Interviewer: The target is an SDR family NAD(P)-dependent oxidoreductase from Pseudomonadota.

Target sequence: MTNTTKTALVTGASRGIGRAIAERLANDGYCVIVNYAGNKESAQETVNIIQAKGGQAVAIQANIARGLG

Starting nanobody, numbered sequentially: EVQLVESGGGLVQPGGSLRLSCTASGMVSSNTLWGWYRQAPGNQRELAATIVMGTFLLYADSVKGRFTISRDKNTVYLQMNSLKPEDTAVYYCHLVIIPRYSPNPEYWGQGTQVTVSS

Predicted starting complex, target first:
């Protein structure tokens, strides 16, 4: 039996609507990847909020939006 | 305290292949993010590849289709095919442990040089 925790990537999750989506996914049992480009502190705040409620999250620095082509 | 040891770097010709390995000291859980970052001289460090919770894979566009990240227990690998001069960089192993109800410990390797000489 393997761990079936689902993982979700949320861009723009450092604040606002993206943060709310990340919190909802974490509450639904996802491990949430909080993607950021330059503001690690805001991304870490979203991670901290999720963890305070017992969820799993991790911040990752990547320029995902720059990769759209 | 977890220590990460990278290996497998070196000098290759364009079009060649290398396989990087990174091994964590001690046992780590499957609830992890493993990644490879790279930094070329004069550039900011950038993500090349990551594997999250053993199942979620993400690659930089510049390496997609050429690099493959994989994990076996305490070791993560980066298979690098069709190497180009622009892949020349120091490659860093990155590990984040993602426990429930606790902060995420983060670890970095010391780096391994990859040089693709034209």
């Amino acid at each position: 039996m393997t761990n079936t925790t689902k993982t979700a990537l949320v861009t723009g999750a450092s604040r606002g609507i993206g943060r709310a989506i990340a919190e909802r996914l974490a509450n639904d049992g996802y491990c949430v990847i909080v993607n950021y480009a330059g503001n690690k502190e805001s991304a870490q705040e979203t991670v901290n909020i999720i963890q305070a409620k017992g969820g799993q999250a991790v911040a990752i620095q990547a320029n995902i939006a720059r990769g759209l082509g | 305290e977890v220590q990460l040891v990278e290996s497998g770097g070196g000098l290759v010709q364009p079009g060649g292949s290398l396989r990087l390995s990174c091994t964590a000291s001690g046992m780590v859980s499957s609830n992890t993010l493993w990644g490879w970052y790279r930094q070329a001289p004069g550039n900011q460090r950038e993500l090349a590849a990551t594997i999250v919770m053993g199942t979620f894979l993400l690659y930089a566009d510049s390496v997609k289709g050429r690099f493959t990240i994989s994990r076996d227990k305490n070791t993560v690998y980066l298979q690098m095919n069709s190497l180009k001069p622009e892949d020349t960089a120091v490659y860093y192993c990155h590990l984040v442990i993602i426990p429930r109800y606790s902060p995420n410990p983060e670890y970095w390797g010391q780096g391994t040089q990859v040089t693709v000489s034209s």

Designer: Every structure and outcome here is computed, and none has been measured.

Interviewer: The first trial is R100V, in the binder's CDR3. The arginine lies against the target's Q56 and hydrogen-bonds to it.

Designer: It ranks about the same, so the starting design remains the template. Valine only grazes the target's Q51, and binder T50 loses contact with target I60. The arginine's hydrogen bond seems dispensable here.

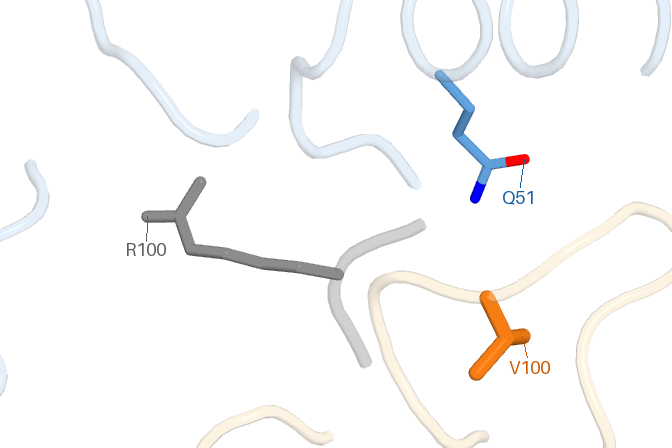
R100V near target Q51, with the old binder laid onto the new pose, the old side chain gray, the new one orange and target residues blue. Dashes in these pictures mark polar contacts in a single prediction; the text follows the consensus of the predictions, so the two can differ.

Interviewer: What about S102T? This CDR3 serine hydrogen-bonds through its backbone to target Q51.

Designer: Predicted binding is essentially unchanged. Threonine keeps that bond, as one might expect of a backbone interaction, though binder T50 again leaves target I60.

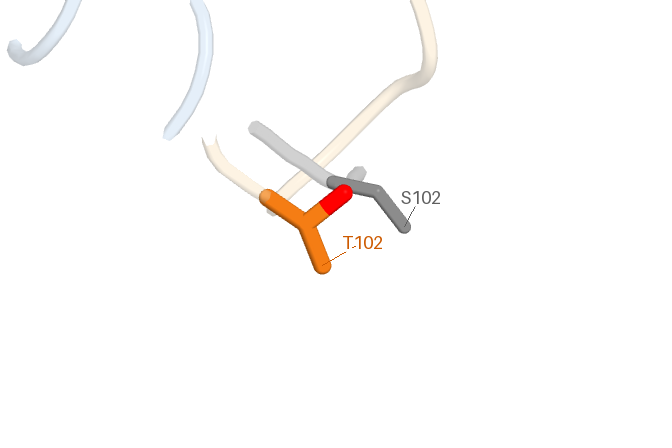
S102T, with no target residue close enough to be drawn.

Interviewer: Next is I98R in CDR3. The isoleucine rests against target C31, Q56 and V58, and its backbone hydrogen-bonds to Q56.

Designer: That is computed to be unfavorable. The variant has no reliable placement, so its contacts can't be read. A long, charged side chain probably suits this largely nonpolar patch poorly.

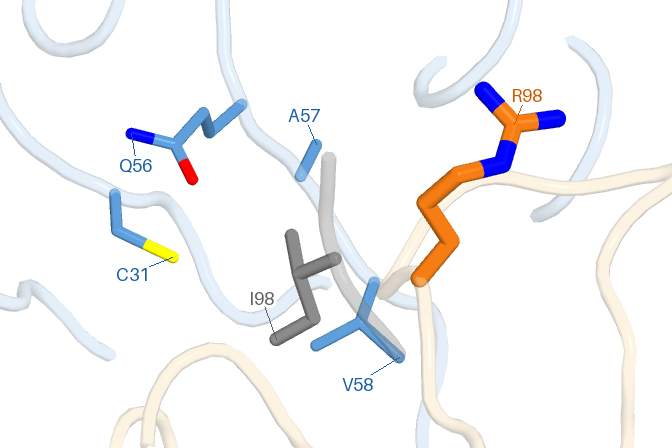
I98R with target C31, Q56, A57 and V58.

Interviewer: And N104L? That CDR3 asparagine hydrogen-bonds to target Q51 and the backbone of target A57.

Designer: It ranks worse, and the binder's position again becomes uncertain. Leucine is similar in size but has no side-chain amide to make those bonds, which may be what helps locate the loop.

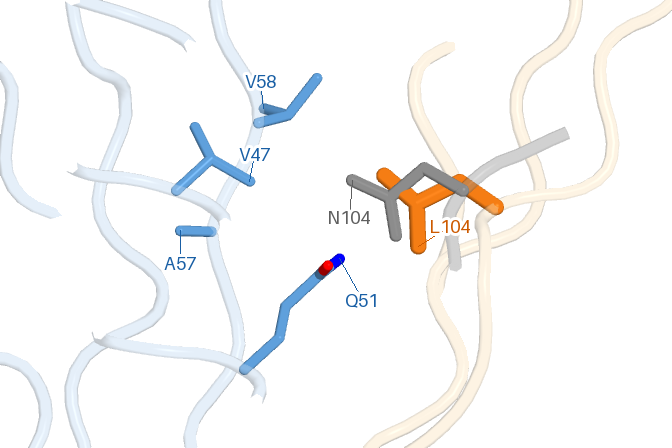
N104L with target V47, Q51, A57 and V58.

Interviewer: In CDR2, M53W replaces a methionine that touches target T5 and C31.

Designer: The ranking hardly moves. Tryptophan spreads across target T7, C31 to I33 and Q56 to V58, and binder N31 gains a hydrogen bond to Q56. But binder I98 loses its C31 contact and backbone bond, and R100 no longer lies against Q56. The gains may simply offset the losses.

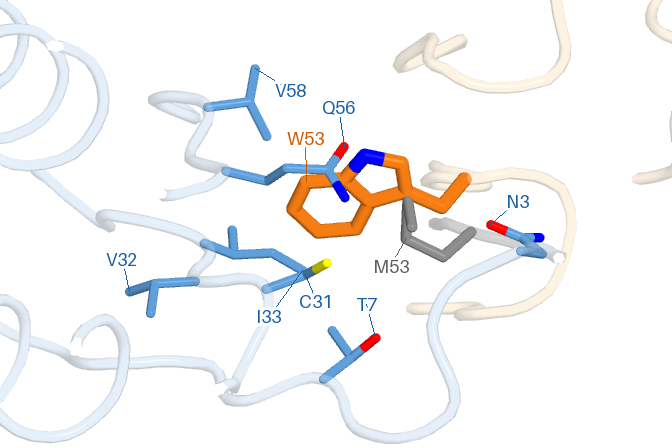
M53W with target residues including T7, C31, I33, Q56 and V58.

Interviewer: Its neighbor V52 sits against target T7 and I33. What does V52P do?

Designer: It is computed to be neutral. The binder shifts, and proline meets target I33 and I60. Binder N31 gains a bond to target Q56 and I98 reaches target A57, while L47 leaves target I60. A compact nonpolar replacement seems tolerable.

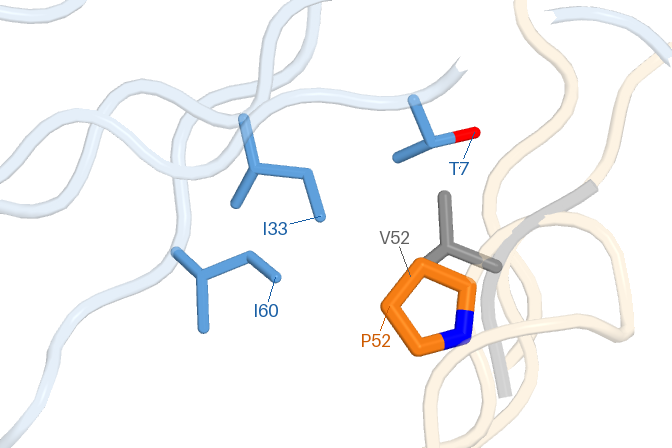
V52P with target T7, I33 and I60.

Interviewer: Then V96E, at the base of CDR3, where valine contacts target V58.

Designer: This mutation is predicted to improve binding, and the variant becomes the template. Glutamate only brushes V58, and binder L47 and T50 both lose target I60. The contacts don't explain the gain.

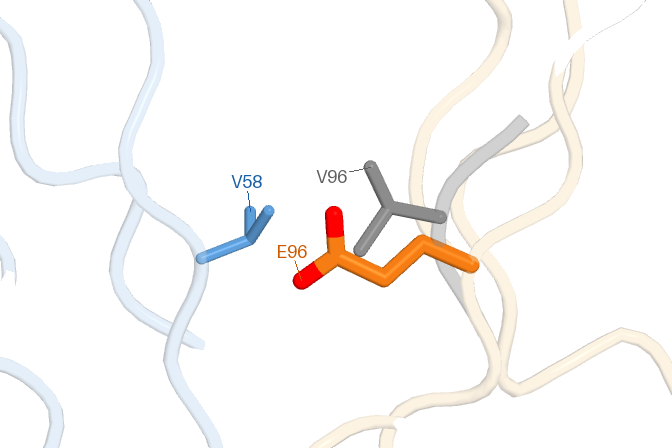
V96E with target V58.

Interviewer: On that template, V52L lengthens the side chain touching target T7 and I33.

Designer: Predicted binding is weaker, so valine stays. Leucine keeps I33 but trades T7 for V58. Since proline also gave up T7 and was tolerated on the earlier template, leucine's bulk is the likelier problem.

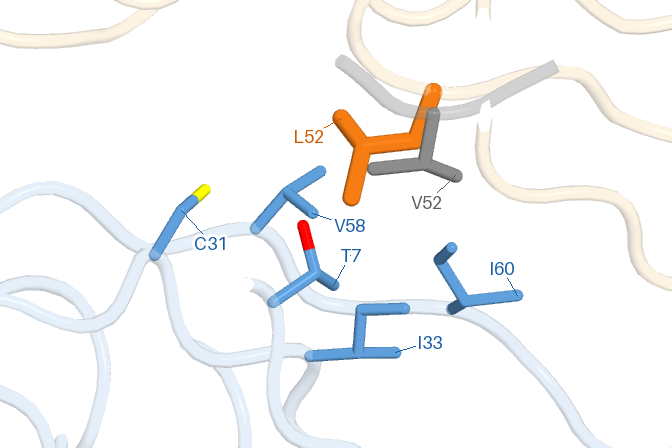
V52L with target T7, C31, I33, V58 and I60.

Interviewer: How does L58Y fare? In the template, this CDR2 leucine touches target I33 and I64.

Designer: It ranks level with the template and isn't kept. The binder moves, bringing tyrosine against target I60 and A62. Binder M53 gains target T7, while L33 loses I60. The ring appears to be accommodated with no net benefit.

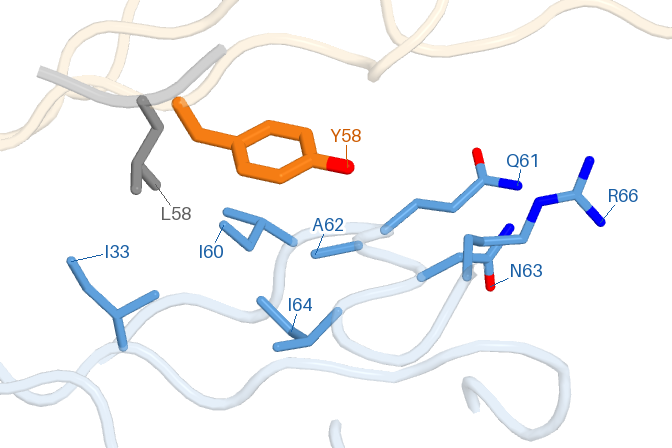
L58Y with target residues including I33, I60, A62 and I64.

Interviewer: I98T puts a small polar residue where isoleucine meets target C31, Q56 and V58.

Designer: It is predicted to impair binding. Threonine preserves the backbone bond to Q56 but loses the side-chain packing. Together with the arginine result, that suggests this position needs nonpolar bulk.

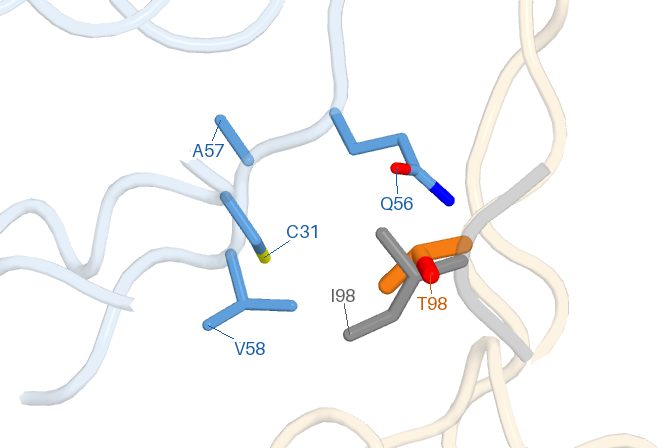
I98T with target C31, Q56, A57 and V58.

Interviewer: What of P103L, at a CDR3 proline that just skims target Q51?

Designer: There is no real change in predicted binding. Leucine's contact with Q51 is just as faint, so this side chain probably contributes little.

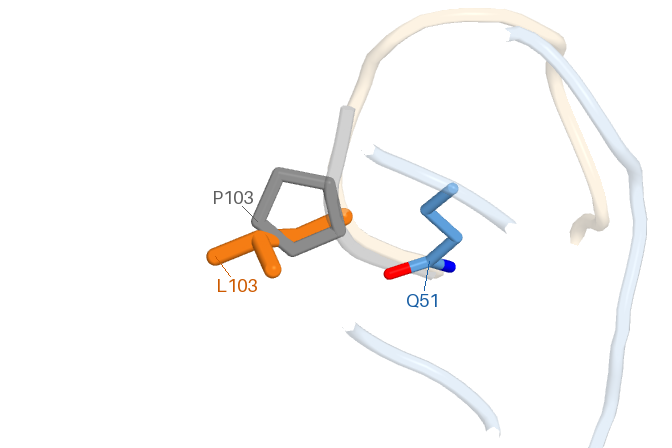
P103L with target Q51.

Interviewer: Next, G54E in the binder's CDR2. The glycine has no consistent contact with the target.

Designer: Predicted binding is far stronger, and this becomes the template, carrying V96E with it. Glutamate lies against target N3 and hydrogen-bonds to its backbone. A carboxylate can accept a bond from a backbone NH, so it plausibly secures the target's N-terminal loop where glycine offered no side chain.

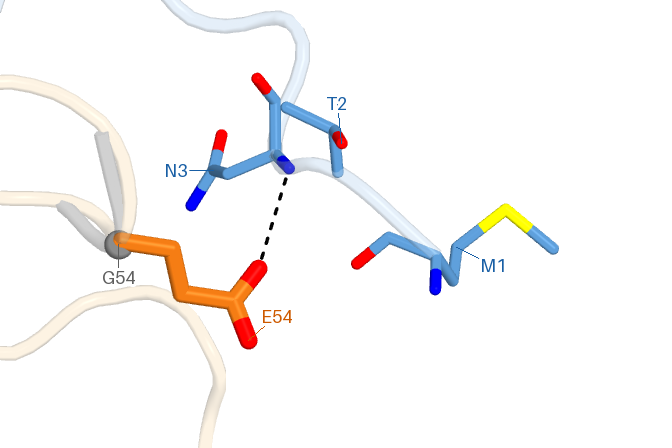
G54E with target M1, T2 and N3.

Interviewer: L57I is also in CDR2, at another residue with no lasting target contact.

Designer: That ranks worse, and leucine stays. Isoleucine makes no lasting contact either, so the interface offers no explanation. Branching next to the backbone might disturb the binder's own shape.

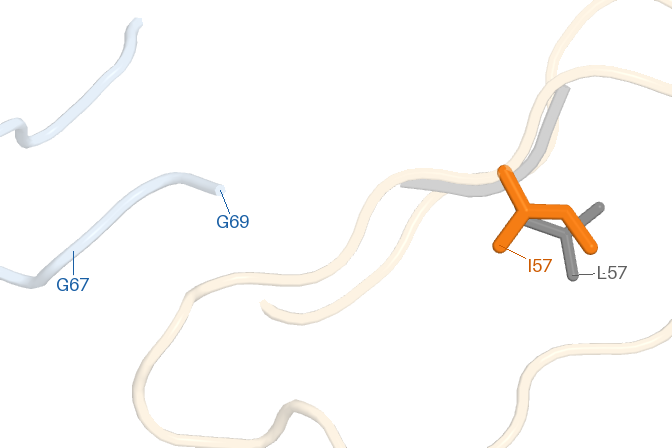
L57I with target G67 and G69.

Interviewer: In CDR1, N31I replaces an asparagine that now hydrogen-bonds to target N3.

Designer: It is computed to be strongly unfavorable, and no dependable arrangement of the complex emerges. Isoleucine's side chain cannot make that bond, which suggests that polar pairing with N3 matters greatly in this template.

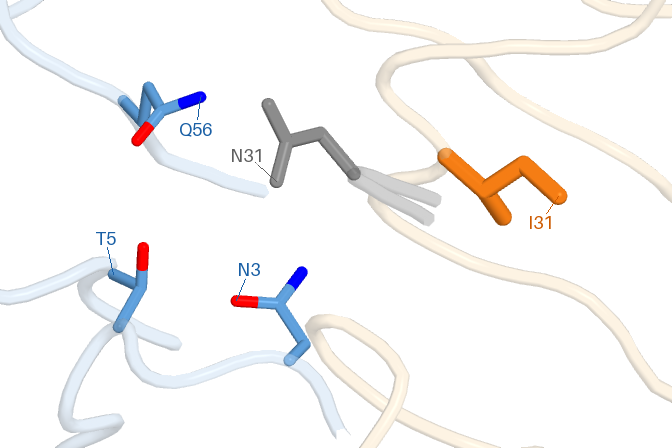
N31I laid onto the earlier design's pose, with target N3, T5 and Q56.

Interviewer: And L33V, shortening the CDR1 leucine that spans target V58 and I60?

Designer: The variant ranks far worse. Valine keeps V58 but no longer reaches I60, and binder S30 loses its hydrogen bonds and packing with target N3. L33 also lost I60 in the neutral L58Y trial, so the disruption at N3 may be the larger cost.

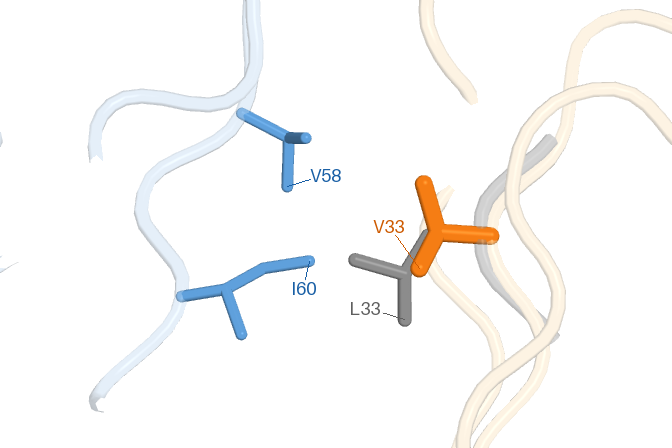
L33V with target V58 and I60.

Interviewer: P99A changes a CDR3 proline in light contact with target G55 and Q56.

Designer: This is computed to be favorable and joins the template. The alanine's backbone hydrogen-bonds to target Q51, and binder Y101 gains target A52, although I98 loses its backbone bond to target Q56. Replacing proline frees a backbone NH and relaxes the chain, which may let CDR3 settle against the target's helix.

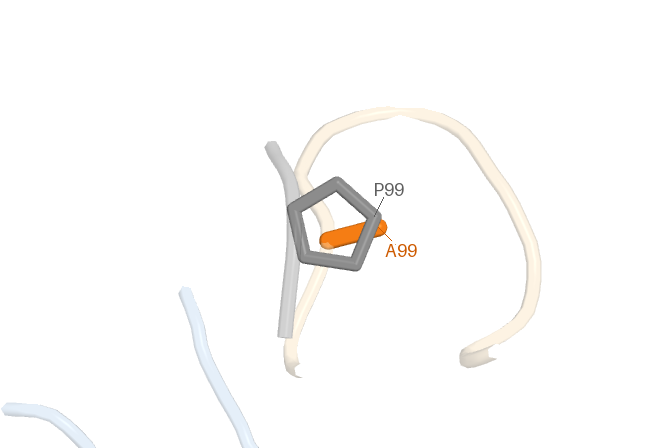
P99A, with no target residue close enough to be drawn.

Interviewer: Now L58I. In this template, the binder's leucine only grazes target L9, I33 and I60.

Designer: It ranks about the same, so the template stands. Isoleucine makes firmer contact with I33, but as with tyrosine, rearranging contacts here seems to bring no advantage.

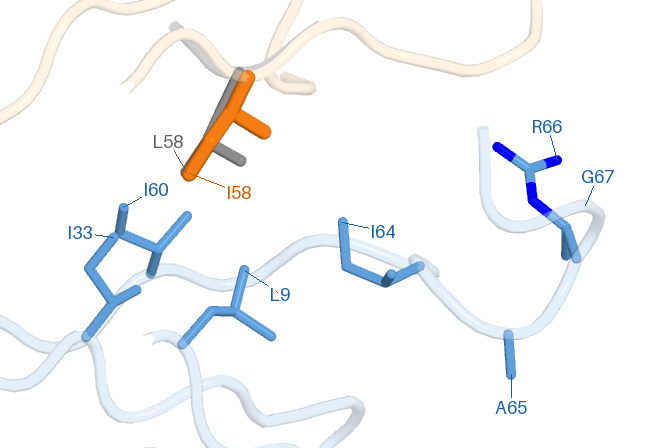
L58I with target residues including L9, I33, I60 and I64.

Interviewer: Which design is best overall?

Designer: The one carrying V96E, G54E and P99A. It ranks far better than the start, and its interface is predicted with confidence.

Final sequence: EVQLVESGGGLVQPGGSLRLSCTASGMVSSNTLWGWYRQAPGNQRELAATIVMETFLLYADSVKGRFTISRDKNTVYLQMNSLKPEDTAVYYCHLEIIARYSPNPEYWGQGTQVTVSS

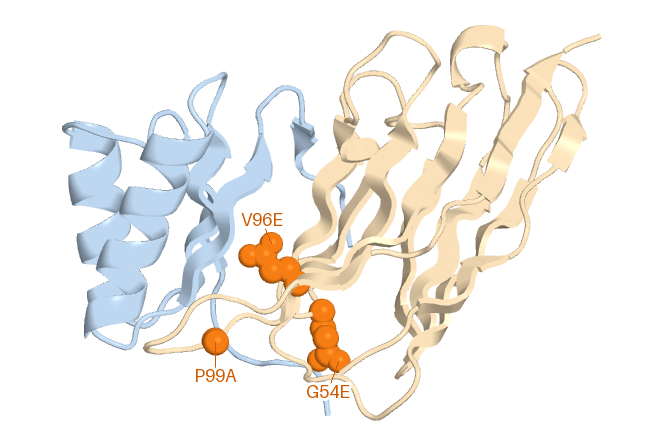
The whole final complex, with the target pale blue, the binder pale orange and the side chains that differ from the start as orange spheres.

Interviewer: So what does this target want from a binder?

Designer: The predictions favor a nonpolar center with hydrogen bonds on either side. The target's strands are covered by binder L33 on V58 and I60, I98 on C31, Q56 and V58, and V52 and F56 on T7 and I33, though F56 was never varied. They favor leucine's reach at 33, nonpolar bulk at 98 and a compact residue at 52.

On one side, target N3 is held by the binder's polar S30, N31 and E54. On the other, target Q51 bonds to the binder's N104 side chain and the backbone of A99, Y101 and S102, with alanine preferred to proline at 99. Glutamate is favored over valine at binder position 96, for unclear reasons.

The predictions argue against nonpolar replacements for binder N31 or N104, charged or small polar residues at 98, shortening L33, enlarging V52 and isoleucine at 57. Binder positions 53, 58, 100, 102 and 103 tolerate the substitutions tried, but extra contacts alone don't reliably strengthen predicted binding.